Antibody variants against a YlbF family regulator

The target is a YlbF family regulator from Verrucomicrobiota, possibly one domain of the full protein. Its binding site consists mainly of helices and a loop that connects two of them.

Target sequence: MDTGLESGPVLEKTIELCEAIVSQPAFAALRRDIDTFMGDNEAMQLYRDVAEKGQELSFKQQSGAGLTLEDISSFEQQRENLLRNNVARAFIEAQQQLNRVQQNVTRYINKTFELGRVPGPEDFGSCGPECSCGG

Starting antibody Fv: VH: EVQLVESGGGLVQPGRSLRLSCTASGFSLDSYTMDWVRQAPGKGLEWVAEIHNKSSRYHTEYAESVKGRFTISRDDSKSIVYLQMNSLRTEDTALYYCTRGEYYLDEFLALIPKYVWGKGTTVTVSS VL: DIQMTQSPSSVSASVGDRVTITCRASQSISSYLNWYQQKPGKAPKLLIYKASSLQSGVPSRFSGSGSGTDFTLTISSLQPEDFASYFCQQLSKAPYTFGGGTKVEME

Modelled complex:
């Protein structure tokens, strides 16, 4: 039994949304930054090192050991060093922009489910679909 | 549910002492850094003191305005954080909050501090 | 210590007005800045974390922007419940200092 909500017209419009995203010149620039990062072993290694350290600190805190002042300052320094790498910084910034696009699309979908109708700008206050929205 | 409940506030004369307690529930205190923050009537927030967890050897820090007079401590087995306030002055009059700090790693590798706030306890220092 | 300079110290506004509050840090704090709302006799309520991220349950009329040293909180259309004091806090480096606050009052 097919509900029809996830097929046919919805799928067609979803593909059109994806086409709109990839056709934007800004998207091509973000993809170039991501591709440059994926080809840069030094930038990728710096990124992995910070990610691994961050995960370690998260597990340390969750395990009840807590974080020391040195844990925090050492991580912040390591992250600062990562951001001095132009390729890694551009990658992180590209990921942030893509996340904002996804969050904005999700905002509209969620508001539609909540309202039972297509939302307009007034349903989101002053920020609207172009503003960044936190988690 | 995570909760912080302060107690021990009251009216005291200048020069006297008072001990505040912050009772924590809904989490294990021993893994967290804990702070006291105060707000004088009609004024902004002022950080007062911080105590780190056992893995940081219970390192403490104090605002200059309270050094030598206030002592922060904790008893993790009782889930209580204390603020011992000696040689109280009228400018110590404030609403005192206990806070729990912890860090979150976001998806962009930033380590973000977040705080849980207690309800506050009032200290009034007057003759 | 990182000094946080918040302005204005107060603003008189009417329901429906756009209100803008700024904080300036004495050194770069990247995006590690929180905005709080505080009503008299109550604990501060987190509105915005990491300069621009809206805390769950906070109305979308609140928004934050900025990075580095200059940060802005905007209330797009002031509501009666928004008359309160607002504070920034830097979270880049201990001690995690606060701005002096901005009182938003009815005109």
């Amino acid at each position: 039994m097919d509900t029809g909500l996830e097929s046919g017209p919805v799928l067609e419009k979803t593909i059109e949304l994806c086409e709109a995203i990839v056709s934007q010149p800004a998207f091509a620039a973000l993809r170039r930054d991501i591709d440059t990062f994926m080809g840069d072993n030094e930038a990728m290694q710096l990124y992995r090192d910070v990610a691994e350290k961050g995960q370690e600190l998260s597990f340390k805190q969750q395990s009840g050991a807590g974080l020391t002042l040195e844990d925090i300052s050492s991580f912040e320094q390591q992250r600062e060093n990562l951001l001095r790498n132009n390729v890694a910084r551009a990658f992180i910034e590209a990921q942030q922009q893509l996340n904002r696009v996804q969050q904005n699309v999700t905002r509209y979908i969620n508001k539609t489910f909540e309202l039972g109708r297509v939302p307009g700008p007034e349903d989101f206050g002053s920020c609207g679909p172009e503003c960044s929205c936190g988690g | 549910e995570v909760q912080l409940v302060e107690s021990g506030g009251g009216l005291v004369q200048p020069g006297r002492s008072l001990r505040l307690s912050c009772t924590a529930s809904g989490f294990s205190l021993d893994s967290y850094t804990m702070d006291w923050v105060r707000q004088a009537p009609g004024k902004g927030l002022e950080w007062v003191a911080e105590i780190h967890n056992k893995s940081s050897r219970y390192h403490t820090e104090y605002a200059e305005s309270v050094k030598g007079r206030f002592t922060i401590s904790r008893d993790d087995s009782k889930s209580i954080v204390y603020l011992q306030m000696n040689s109280l002055r009228t400018e110590d009059t404030a609403l005192y909050y206990c806070t729990r700090g912890e860090y979150y790693l976001d998806e962009f590798l930033a380590l973000i501090p977040k705080y849980v706030w207690g309800k506050g306890t009032t200290v009034t220092v007057s003759s | 210590d990182i000094q946080m300079t918040q302005s204005p110290s107060s603003v008189s506004a009417s329901v429906g007005d756009r209100v803008t509050i700024t904080c300036r840090a004495s050194q770069s704090i990247s995006s590690y800045l929180n905005w709080y709302q505080q009503k008299p006799g109550k604990a501060p309520k987190l509105l915005i974390y990491k300069a621009s991220s809206l805390q769950s349950g906070v109305p979308s009329r609140f928004s934050g922007s900025g990075s580095g040293t200059d940060f802005t909180l905007t209330i797009s259309s002031l509501q009666p419940e928004d008359f309160a004091s607002y504070f920034c806090q830097q979270l880049s480096k201990a001690p995690y200092t606060f701005g002096g606050g901005t009182k938003v009052e009815m005109e």

Antibody residues are marked HC (heavy chain) or LC (light chain) and numbered sequentially along each chain. In the starting design, CDR-H1 and CDR-H2 meet the target from G64 to L69, while CDR-H3 lies against the helices. All structures and changes in binding described here are computed, and none has been tested by experiment.

1. The HC L105I/L111W variant is predicted to bind much more weakly than the starting design. In CDR-H3, HC L105 rests against target G54, Q55 and F75, and HC L111 also meets F75. The variant cannot be placed reliably on the target. A β-branched isoleucine or a bulky tryptophan may fit this shared surface poorly, but their effects cannot be separated.

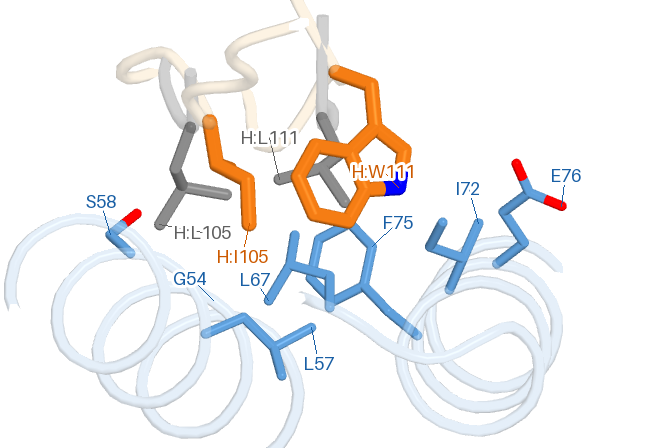
HC L105I/L111W is shown near target G54, I72 and F75, with old side chains in gray, new ones in orange and target residues in blue. These views use one predicted model apiece and draw its polar contacts as dashes; some don't hold up in repeat predictions, and the text doesn't count them.

2. With HC S56D/F108T, computed binding goes down. HC S56 in CDR-H2 touches target T68, whereas the aspartate finds no lasting partner here. HC F108 in CDR-H3 lies across target Q95, Q96 and N99. Threonine keeps its backbone hydrogen bond to target R79 and adds another bond to that residue, but trades Q95 and N99 for I92 as the antibody shifts. The new bond may not repay the loss of the ring.

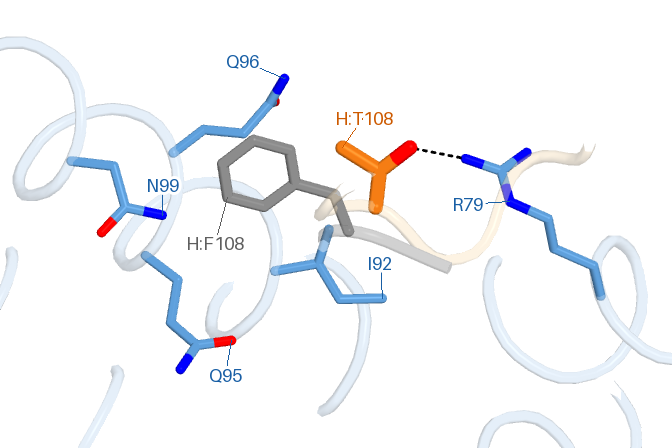
HC F108T is shown with target R79, I92, Q95, Q96 and N99.

3. HC N53V/E102S is expected to be a much weaker binder. HC N53 in CDR-H2 hydrogen-bonds to the backbone of target A65 and touches G66, while HC E102 in CDR-H3 only grazes target Q61. Valine has no polar side chain and serine removes a charge, but the modeled complex is too uncertain to show which matters.

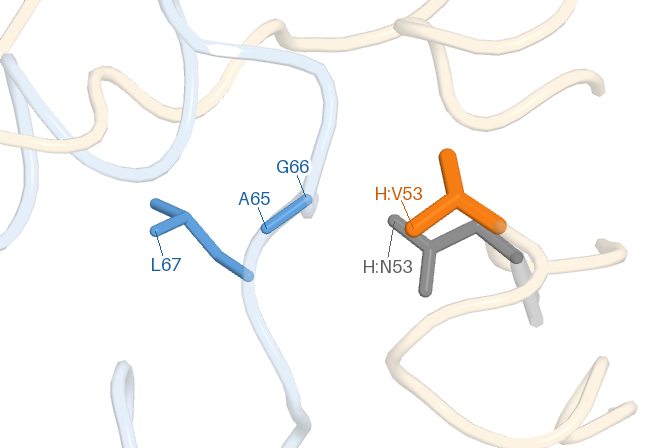
HC N53V is overlaid on the earlier design's pose beside target A65, G66 and L67.

4. Pairing HC F108T with LC L54Y lowers computed binding. Threonine again bonds to target R79 and meets I92 and Q96, leaving Q95 and N99. The antibody moves, and HC S55 loses its hydrogen bond to target A65. LC position 54 has no stable contact with either side chain, so the missing HC F108 ring is the likelier cause.

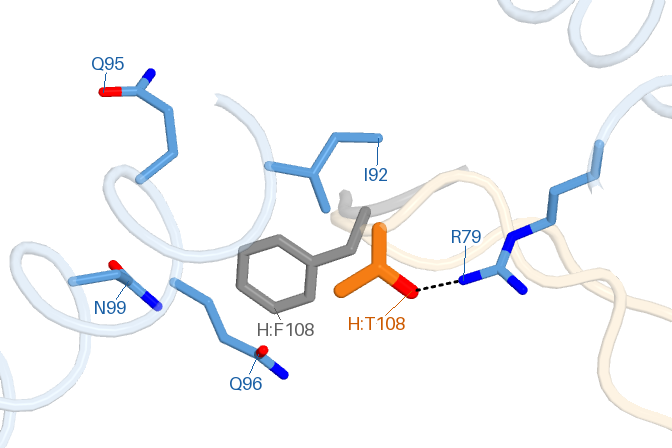
Target R79, I92, Q95, Q96 and N99 surround HC F108T.

5. HC F108R alone is predicted to bind more weakly. Arginine preserves the backbone hydrogen bond to target R79 and touches I92 and Q96, but gives up Q95 and N99. In the shifted complex, HC S56 also leaves target T68. A flat ring probably covers these amide side chains better than a flexible chain that brings positive charge near target R79.

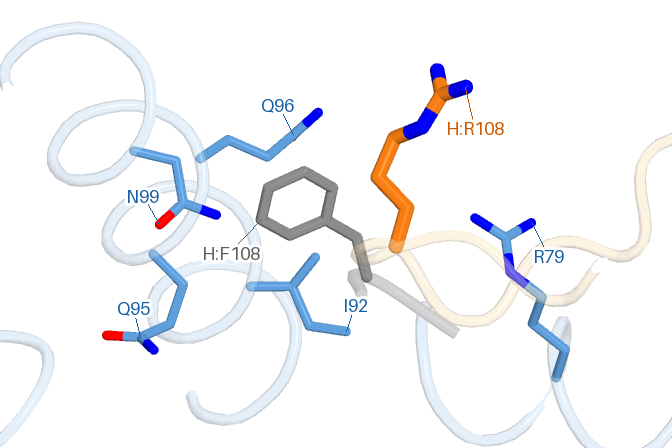
HC F108R appears beside target R79, I92, Q95, Q96 and N99.

6. Computed binding falls sharply for HC N53Y with LC S53Q. Where asparagine bonds to the backbone of target A65, tyrosine bonds to and lies against A65, G66 and L67. HC S55 loses its own bond to A65, and LC position 53 makes no steady contact before or after. The contacts do not explain so large a fall, and they show that added hydrogen bonds need not improve a design.

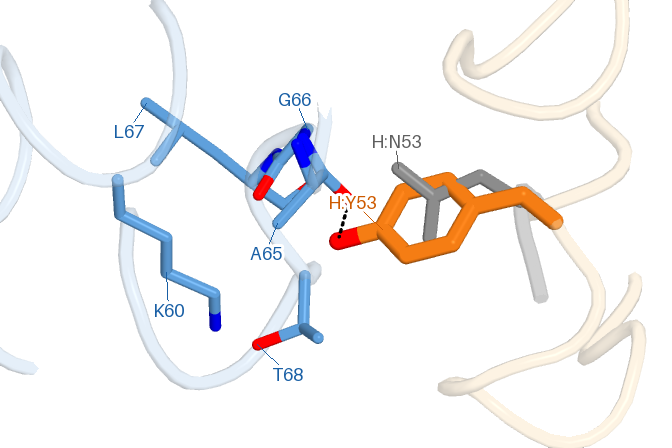
HC N53Y is shown with target K60 and loop residues A65 to T68.

7. HC L109F is expected to be a weaker binder. This CDR-H3 leucine sits on a hydrophobic patch of target Y47, V50 and A51, with its backbone hydrogen-bonded to R79. Phenylalanine extends the packing to target F75, R79 and L82 but loses that bond. The antibody shifts, bringing HC E107 to target Q96 and taking HC F108 off Q95 and N99. The larger ring seems to fit only by disturbing its neighbors.

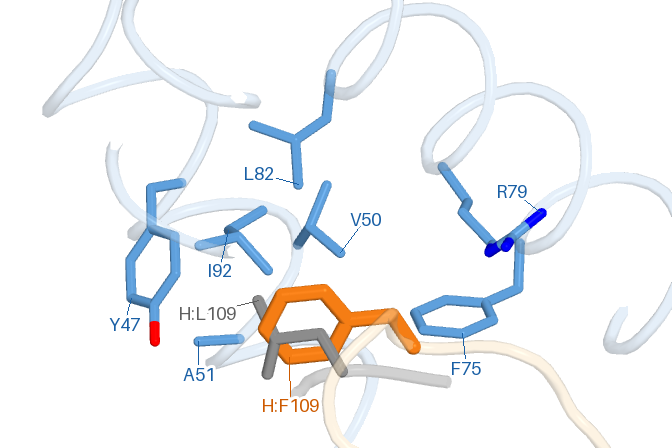
HC L109F is shown among target Y47, V50, A51, F75, R79 and L82.

8. HC S31A/S56D is predicted to bind more tightly and becomes the best design so far. HC A31 in CDR-H1 only brushes the target loop, where serine rested on G64. HC D56 keeps the contact with target T68 and adds packing and a hydrogen bond to the backbone of L69. A carboxylate suits the exposed backbone NH groups at the start of a helix, which may explain the gain, although neither mutation is tested alone and variant 2 lacks this bond. As the antibody resettles, HC N53 bonds to the backbone of target L67 and HC E102 meets Q61. Both mutations are carried forward.

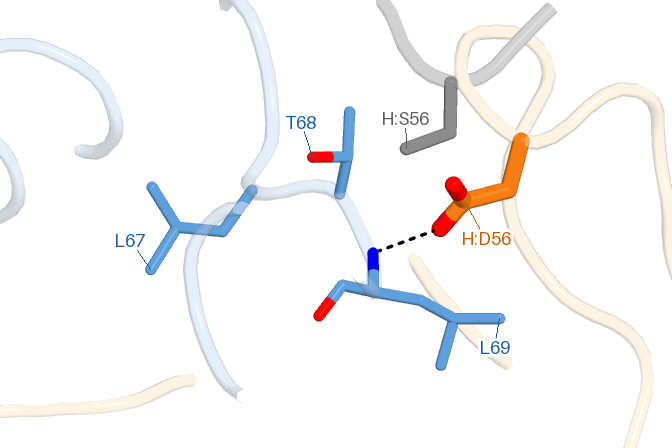
HC S56D is shown beside target L67, T68 and L69.

9. Adding HC A31V/N53K makes computed binding go down. Valine reaches target A65 more fully than alanine does, and lysine keeps the bond to the L67 backbone while also touching T68. However, HC L105 loses target Q55. Larger side chains at the loop may unsettle CDR-H3, though the local contacts show no clear fault.

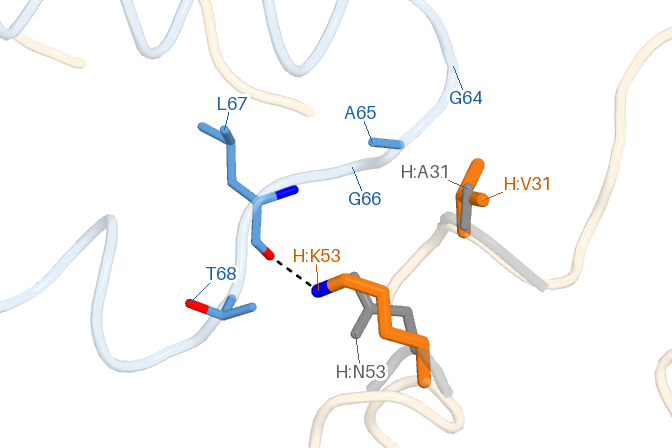
HC A31V/N53K is shown along target loop residues G64 to T68.

10. The HC L109W variant is predicted to bind more weakly. Tryptophan still covers target Y47, V50 and A51, but packing against R79 replaces the backbone hydrogen bond. The complex shifts, breaking the bond from HC N53 to target L67 and parting HC L105 from Q55. As with phenylalanine, extra bulk appears to displace the CDR-H3 backbone.

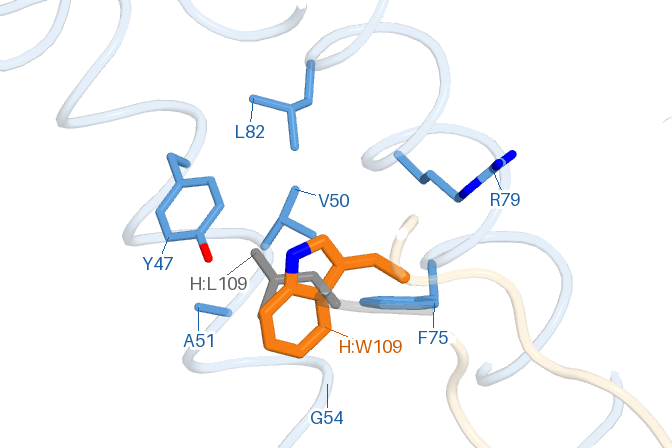
HC L109W appears with target Y47, V50, A51, F75 and R79.

11. HC E102D is expected to give a weaker binder. Both acids touch target Q61, but aspartate is a methylene shorter and the antibody sits differently. HC Y32 gains contact with target A65 and G66, while HC N53 loses its bond to L67, HC D56 leaves T68 and HC L105 leaves Q55. The shorter reach may force an unfavorable exchange of contacts.

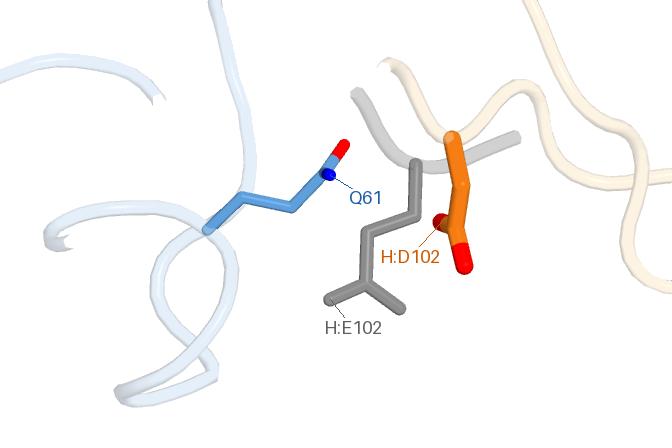
HC E102D is shown next to target Q61.

12. With HC N53L/S55A, computed binding goes up, and both mutations join the best design so far. Leucine replaces the hydrogen bond to target L67 with packing against G66 and L67. HC position 55 only skims the loop before and after, and HC H59 regains contact with target L69. Moderate nonpolar bulk appears to suit this loop, but the gain belongs to the pair.

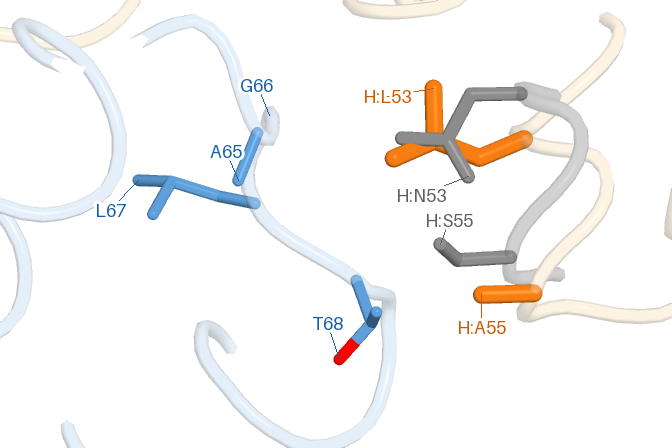
HC N53L/S55A is shown beside target A65, G66, L67 and T68.

13. HC L109D is predicted to bind far more weakly. Aspartate loses target Y47, V50 and A51 and the backbone bond to R79, keeping only glancing contact with F75 and R79. The antibody moves, separating HC L53 from target L67 and LC T74 from G125. A carboxylate is probably too costly to bury on this hydrophobic patch, even with an arginine nearby.

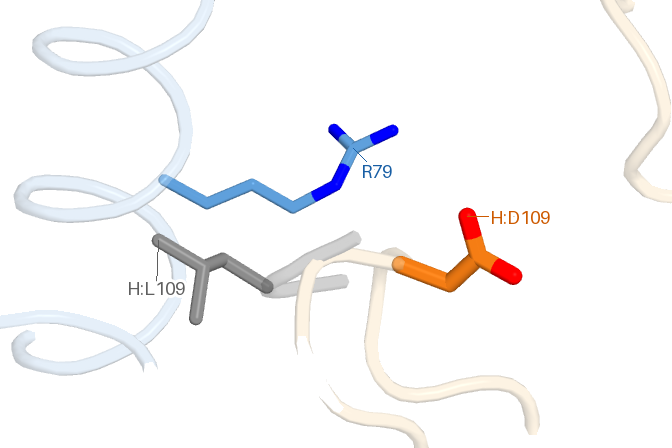
HC L109D is shown near target R79, with the earlier binder overlaid on the new pose.

14. For HC Y103H, computed binding drops steeply. This CDR-H3 tyrosine lies against target L67 and I72, and its backbone hydrogen-bonds to Q61. The smaller, more polar histidine may cover those aliphatic side chains poorly, but the variant yields no dependable model of the complex to check this against.

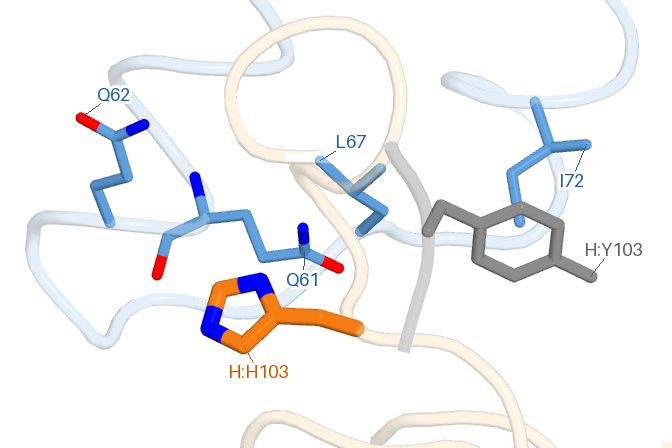
HC Y103H is overlaid on the earlier design's pose near target Q61, Q62, L67 and I72.

15. HC Y115F is expected to be a stronger binder and is kept as the best design so far. Neither residue at this CDR-H3 position makes steady contact with the target, and HC E102 loses its contact with target Q61. The contacts do not explain the gain; removing the hydroxyl may act indirectly on the shape of CDR-H3.

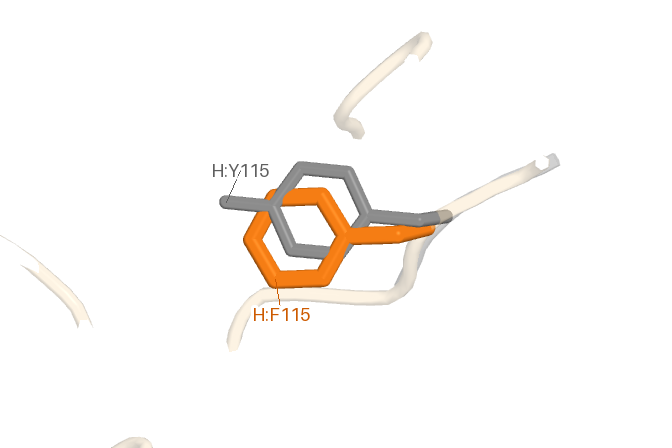
HC Y115F is shown with no target residue close enough to draw.

16. Computed binding goes down with HC H52F/F108H. HC position 52 in CDR-H2 touches target L69 with either ring. HC H108 retains the contacts with target R79, Q95 and Q96 and hydrogen-bonds to N99 instead of packing against it. Elsewhere, HC E102 returns to target Q61 and LC S60 loses its backbone bond to K111. The local changes are modest and do not single out either mutation.

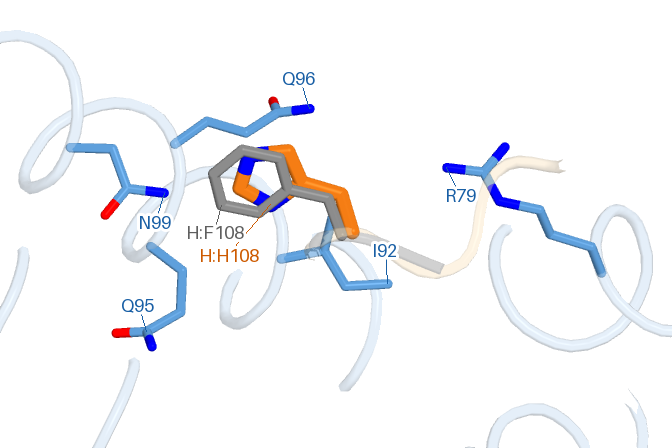
HC F108H is shown with target R79, I92, Q95, Q96 and N99.

17. HC H52V/F108N is predicted to bind more weakly. Valine still meets target L69. Asparagine keeps the backbone bond to target R79 and bonds to Q96, but exchanges Q95 and N99 for I92. HC A110 gains contact with target R79, while LC S60 loses bonds to K111 and E114 and LC T74 leaves G125. The result fits a preference for phenylalanine at HC 108, though HC H52V may contribute.

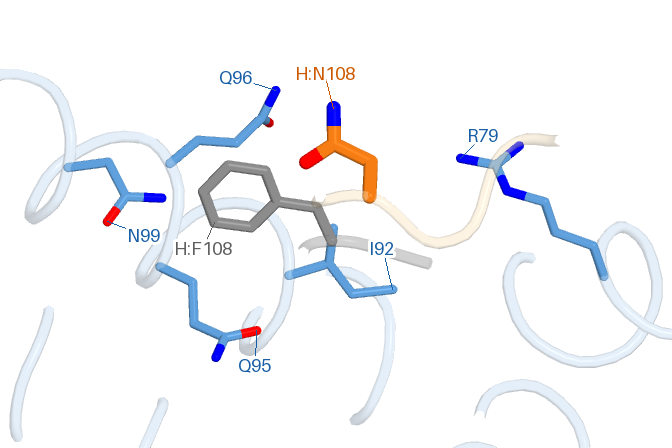
HC F108N appears among target R79, I92, Q95, Q96 and N99.

The best design overall is variant 15, which carries HC S31A/N53L/S55A/S56D/Y115F. Its interface is modeled with confidence, and it is predicted to bind much more tightly than the starting design.

Final sequence: VH: EVQLVESGGGLVQPGRSLRLSCTASGFSLDAYTMDWVRQAPGKGLEWVAEIHLKADRYHTEYAESVKGRFTISRDDSKSIVYLQMNSLRTEDTALYYCTRGEYYLDEFLALIPKFVWGKGTTVTVSS VL: DIQMTQSPSSVSASVGDRVTITCRASQSISSYLNWYQQKPGKAPKLLIYKASSLQSGVPSRFSGSGSGTDFTLTISSLQPEDFASYFCQQLSKAPYTFGGGTKVEME

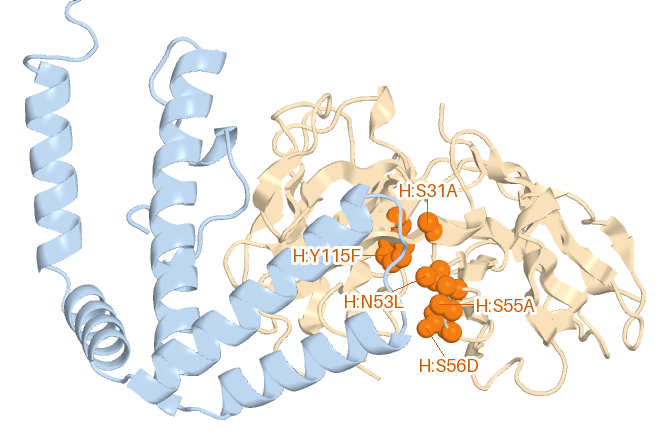
The whole final complex is shown with the target in pale blue, the binder in pale orange and side chains that differ from the start as orange spheres.

The predictions favor a hydrophobic CDR-H3 fitted closely to the target helices. HC Y103 covers target L67 and I72, HC L105 and L111 share F75, and HC F108 spans Q95, Q96 and N99. HC L109 sits on target Y47, V50 and A51, and the backbones of HC F108 and L109 both bond to R79. At the target loop, the favored combination has leucine at HC 53, alanines at HC 31 and 55, and an aspartate at HC 56 bonded to the backbone of L69, a residue that HC H52 and H59 also touch. Glutamate is preferred to aspartate at HC 102, and phenylalanine to tyrosine at HC 115. LC R18, S30, S60, S67 and T74 add contacts whose side-chain preferences remain untested.

The predictions argue against an acid or a large aromatic at HC 109, histidine at HC 103 and arginine at HC 108. Other polar residues at HC 108, valine, tyrosine or lysine at HC 53, and HC L105I/L111W are also disfavored, though only on the evidence of paired mutations. Against this target, computed binding appears to depend more on side chains of suitable size and polarity than on extra contacts.